An arginine projects from a helix at one edge of the binding site on the target, a bacterial ABM domain-containing protein, putting a positive charge beside a patch of leucines and alanines. All structures and outcomes here are computed predictions for the binding interface, not measurements.

Target sequence: MSGVTLTGTLTCATTGEAALVRRLLPAHIAASRAEPGCLRFDVTPRACGRVWDVSEEFTCADAFDAHQRRTQASLWGSATAHITRAFTRSEGPAG

Starting minibinder, 84 residues: GKYMELLKSLLGATEDRYIRQLIKQMIDIFEEMQEELGDDEDDDAEIDSMIMQFLMAQQRAYNEMNRRRRRRRRSSSSSLLQQQ

That arginine, target R23, initially forms salt bridges with E32 and E36 on the binder's second helix, which also lies across target L20, L24 and L75. The binder's third helix reaches target T14, H82 and S78, and its tail meets target Q68, W76 and F87. Each round applies one or more swaps to the best design so far, called the parent sequence.

Round 1. With E46H+L81T in place, predicted binding falls. Binder E46, on the third helix, hydrogen-bonds to target T14 and the backbone of G16, whereas histidine only rests against T14. In the tail, threonine loses the hold L81 had on target Q68 and Q72. Either loss could explain the drop, and neither swap is kept.

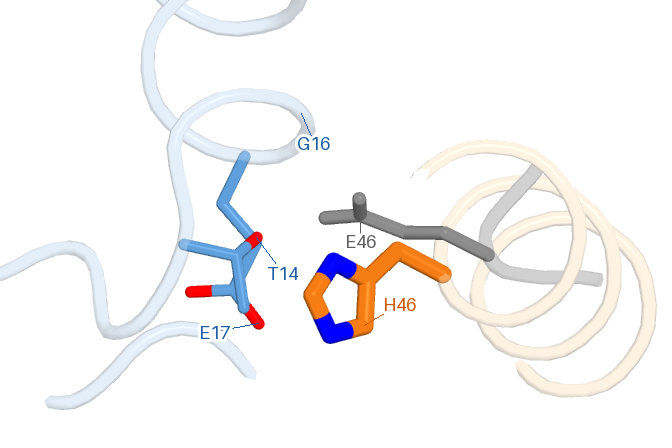
E46H near target T14, G16 and E17, with the old side chain in gray, the new one in orange and target residues in blue. Here and below, any dashes link polar atoms that lie close in one sampled model; only those that persist from model to model count as bonds in the text.

Round 2. With F54L, the design is predicted to rank alongside the parent sequence. Leucine on the third helix covers target S78 and A79 as phenylalanine did and adds L75, while contacts elsewhere come and go. The aromatic ring seems dispensable, but with no gain, F54 stays.

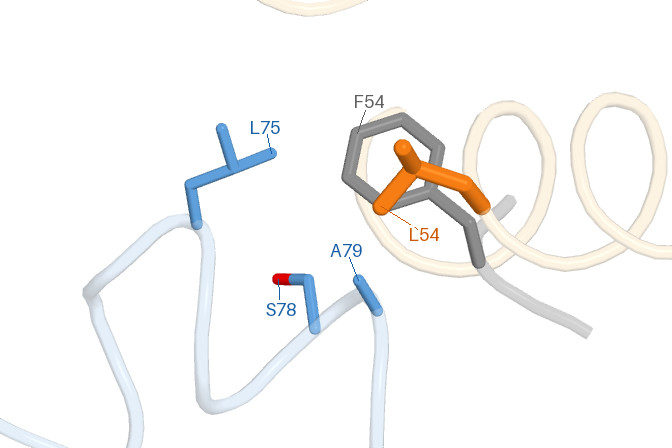
F54L beside target L75, S78 and A79.

Round 3. With E32D, modelled binding improves. Both acids form a salt bridge from the second helix to target R23. Aspartate is one carbon shorter and may give up less freedom when it pairs, though the contacts alone do not explain the gain. E32D joins the parent sequence.

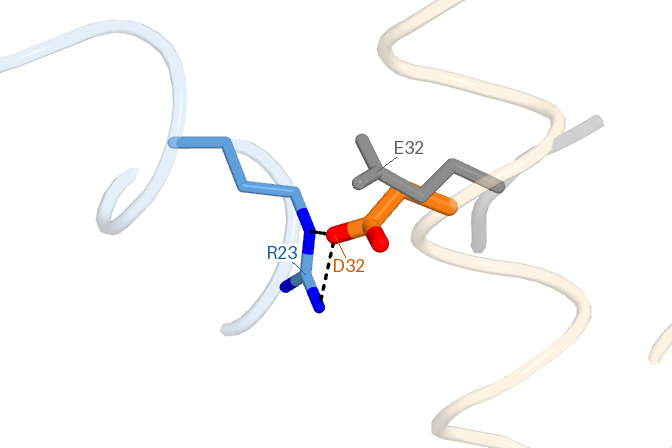
E32D with target R23.

Round 4. With Q84G in place, the binder is predicted to match the parent sequence. In this parent's model the terminal glutamine has no settled partner on the target, and glycine finds none either, so there is apparently little to lose. Q84 remains.

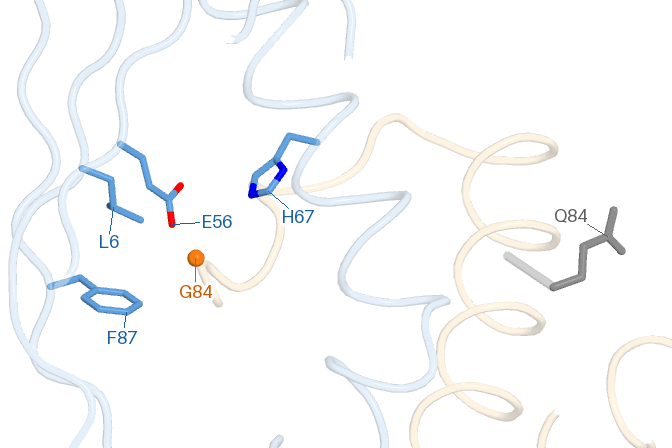
Q84G near target L6, E56, H67 and F87, with the old binder overlaid on the new pose.

Round 5. The swap is L22K, with no net effect on computed binding. Lysine on the second helix preserves the contact with target L75 and adds hydrogen bonds to target S78 and the backbone of A73. Such bonds compete with water, which may limit their worth. The swap is not adopted in this round.

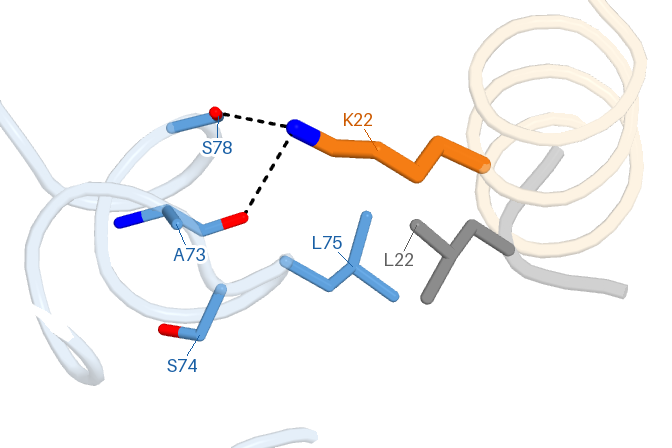
L22K among target A73, S74, L75 and S78.

Round 6. With I29L+E46Q+Q53M in place, predicted binding drops. Leucine at 29 adds target L20 to its existing neighbours, R23 and L24. Glutamine at 46 trades the hydrogen bond to target T14 for bonds to T15 and the G16 backbone. Methionine at 53 still touches target H82 but no longer hydrogen-bonds to it. The altered polar contacts are plausible causes, though no swap is isolated, and the parent sequence stands.

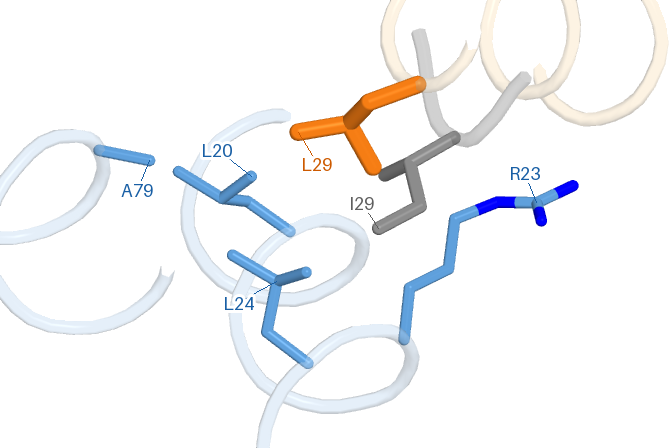
I29L with target L20, R23, L24 and A79.

Round 7. With A57G+Q83L, the design is expected to rank above the parent sequence. Glycine on the third helix gives up most of alanine's contact with target S78. In the tail, leucine settles against target G77 and A81, where glutamine had no lasting contact. Covering these small residues with a nonpolar side chain may help, but the credit belongs to the pair, and both carry forward.

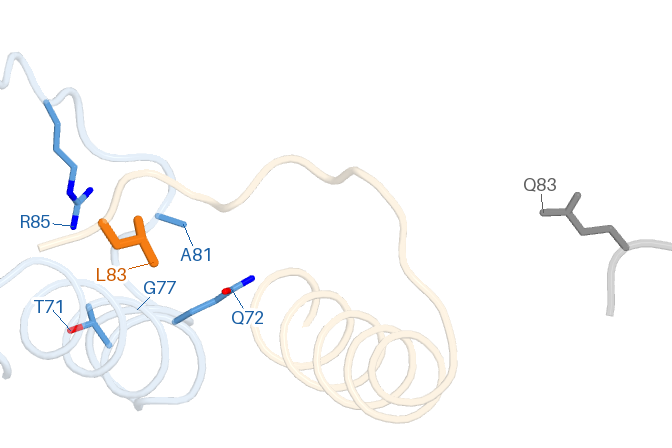
Q83L near target T71, Q72, G77, A81 and R85, with the old binder overlaid on the new pose.

Round 8. With Q25E+D32N, modelled binding weakens sharply. Glutamate at 25, on the second helix, presses more firmly on target L75, bringing a charge against a nonpolar side chain. Asparagine at 32 has aspartate's size without its charge, and the salt bridge to target R23 fades to a glancing touch. That loss is the likelier cause, although both swaps may contribute. Both are discarded.

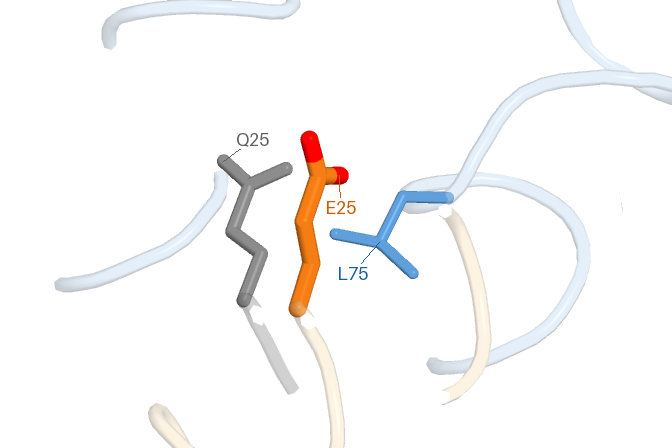
Q25E beside target L75.

Round 9. With L22K in place again, the binder is predicted to outperform the parent sequence. Lysine lies against target L75 as leucine did, presumably through its hydrocarbon stem, and binder M26 gains contact with target L24. The hydrogen bonds of round 5 are absent, so they cannot explain the benefit. The parent has since acquired A57G+Q83L, which suggests that this swap's value depends on its background. L22K is kept.

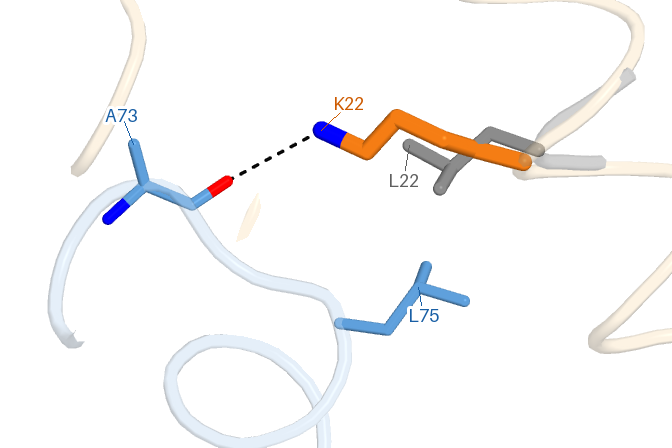
L22K with target A73 and L75.

Round 10. The swaps are K22Y+Q53M, and a large loss of predicted binding follows. Tyrosine still meets target L75 and methionine still meets target H82. However, binder Q25 leaves target L75, and binder M26 and I29 leave target L24. The bulky ring may shift the second helix, but Q53M also featured in the setback of round 6 and could share the blame. Neither is retained.

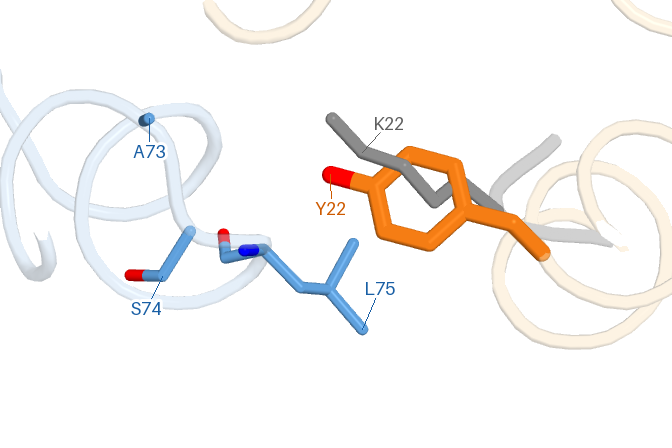
K22Y near target A73, S74 and L75.

Round 11. With K22H+I29V+Q84G in place, computed binding stays level. Histidine touches target S74 as well as L75, while the smaller valine keeps target R23 but loses L24. Glycine at 84 exchanges contact with target F87 for hydrogen bonds from its backbone to target H28 and H67. Gains and losses may cancel, and the parent sequence is unchanged.

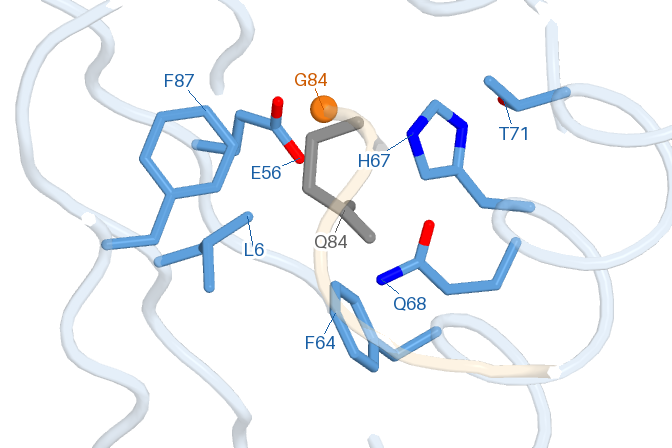
Q84G among target L6, E56, F64, H67, Q68, T71 and F87.

Round 12. With E36I, the design is predicted to rank far below the parent sequence. The glutamate on the second helix forms salt bridges with target R22 and R23, whereas isoleucine finds no stable partner. Binder M50 also loses touch with target E17. As a lone swap, this is the clearest sign that the arginines favor an acid opposite them. E36 stays.

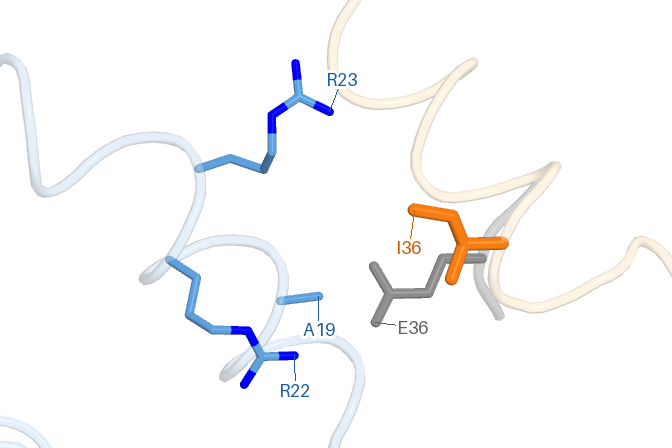
E36I with target A19, R22 and R23.

Round 13. With Q53H+Q84G, modelled binding holds steady. Histidine sits against target H82 much as glutamine did, and remains polar. Glycine again trades target F87 for backbone hydrogen bonds to H28 and H67, and binder L83 picks up target R85. The exchange appears to be even, and neither swap carries forward.

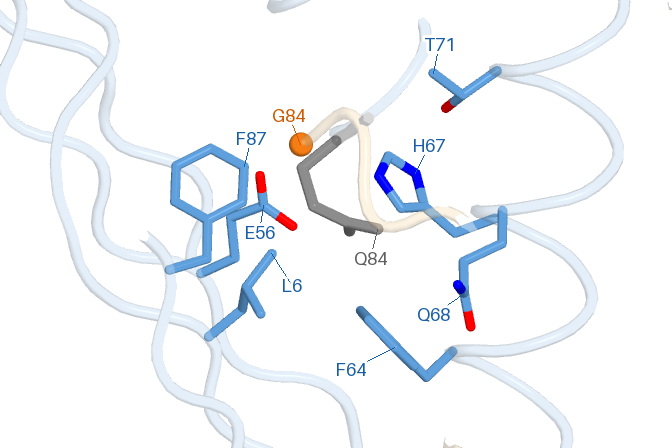
Q84G near target L6, E56, F64, H67, Q68, T71 and F87.

Round 14. With M33L in place, the binder is expected to match the parent sequence. Both side chains nestle against target A19, L20 and R23 from the second helix. A medium-sized nonpolar residue seems sufficient here, with no special need for sulfur. M33 is retained.

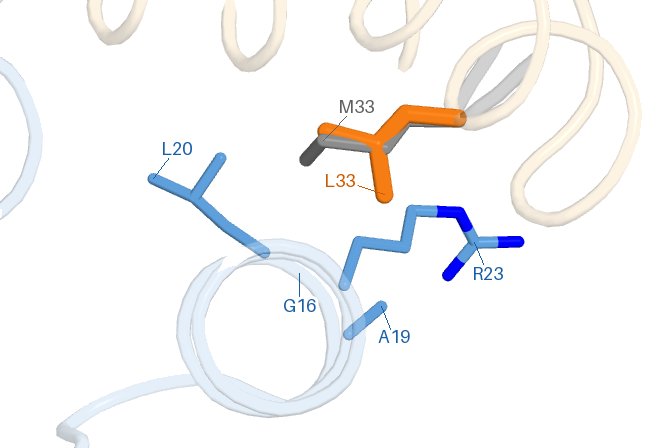
M33L beside target G16, A19, L20 and R23.

Round 15. The binder takes F54M+R68Q+Q84E, and predicted binding suffers. Glutamate at 84 is well connected, with a salt bridge to target R85, hydrogen bonds to H28, H67 and W76, and packing against V54, W76 and F87. But methionine at binder position 54 loses target S78, and glutamine at 68 on the third helix loses contact with target R69, even as it removes a pairing of like charges. The second helix also sheds contacts with target R23, L24 and L75. These losses may outweigh a better-anchored tail, and all three swaps are dropped.

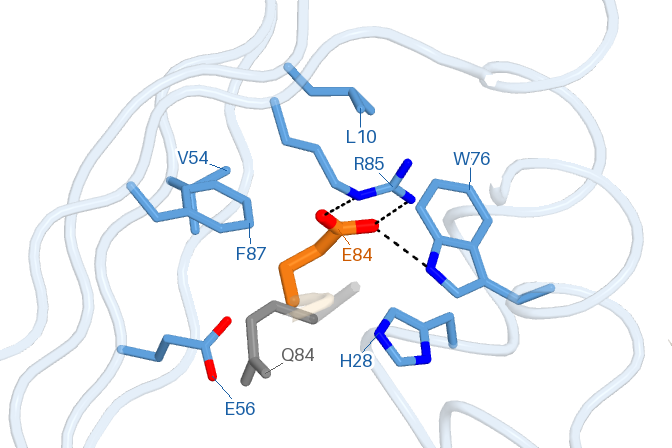
Q84E among target L10, H28, V54, E56, W76, R85 and F87.

Round 16. With D42E+M50L+E64R in place, predicted binding rises. All three lie on the third helix. Position 42 has no regular contact with the target before or after. Leucine at 50 keeps target G16 but gives up E17 and L20, while binder F30 now reaches target L20. Arginine at 64 stays against target Q72 and donates a hydrogen bond to its backbone, which a charged glutamate cannot do. That bond or the repacking could account for the gain, and the swaps carry forward together.

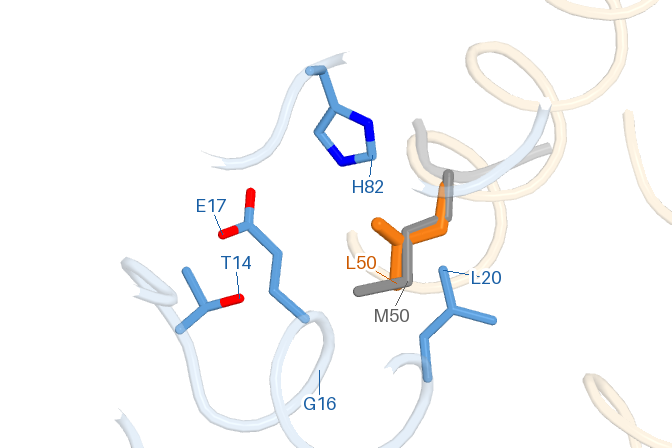
M50L with target T14, G16, E17, L20 and H82.

The best design overall carries L22K+E32D+D42E+M50L+A57G+E64R+Q83L. It is predicted to bind far better than the start, and its interface is modelled with confidence.

Final sequence: GKYMELLKSLLGATEDRYIRQKIKQMIDIFEDMQEELGDDEEDDAEIDSLIMQFLMGQQRAYNRMNRRRRRRRRSSSSSLLQLQ

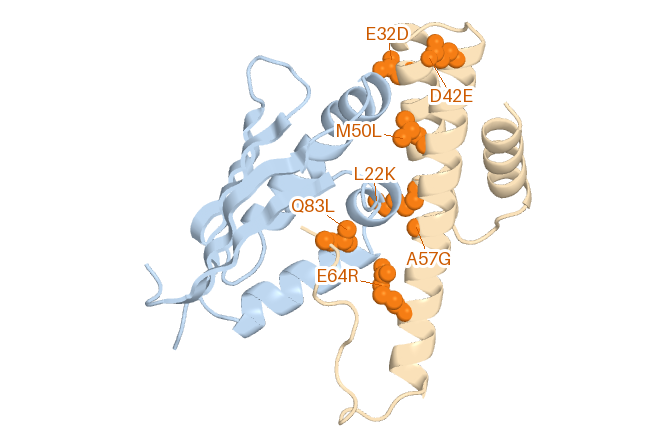
The whole final complex, with the target in pale blue, the binder in pale orange and side chains that differ from the start as orange spheres.

The predictions most clearly favor acids facing target R22 and R23: aspartate at binder position 32 and glutamate at 36. Beside them, the modelled interface rests on nonpolar side chains at binder positions 26, 29, 30, 33 and 54, covering target L20, L24, L75 and A79, with leucine tolerated at 33 or 54. Lysine at 22 can help next to target L75, depending on the rest of the sequence.

Around this core, the favored designs keep glutamate at 46 by target T14 and a polar residue at 53 by target H82. Arginine at 64 near target Q72 and leucine at 83 near target A81 are promising, though each arrives with other swaps, while position 84 can do without a side chain. The predictions argue against removing the charge at 36 and, on the less direct evidence of combined swaps, against neutralizing 32 or 46, placing tyrosine at 22 or methionine at 53, or gaining tail contacts at the expense of the helices.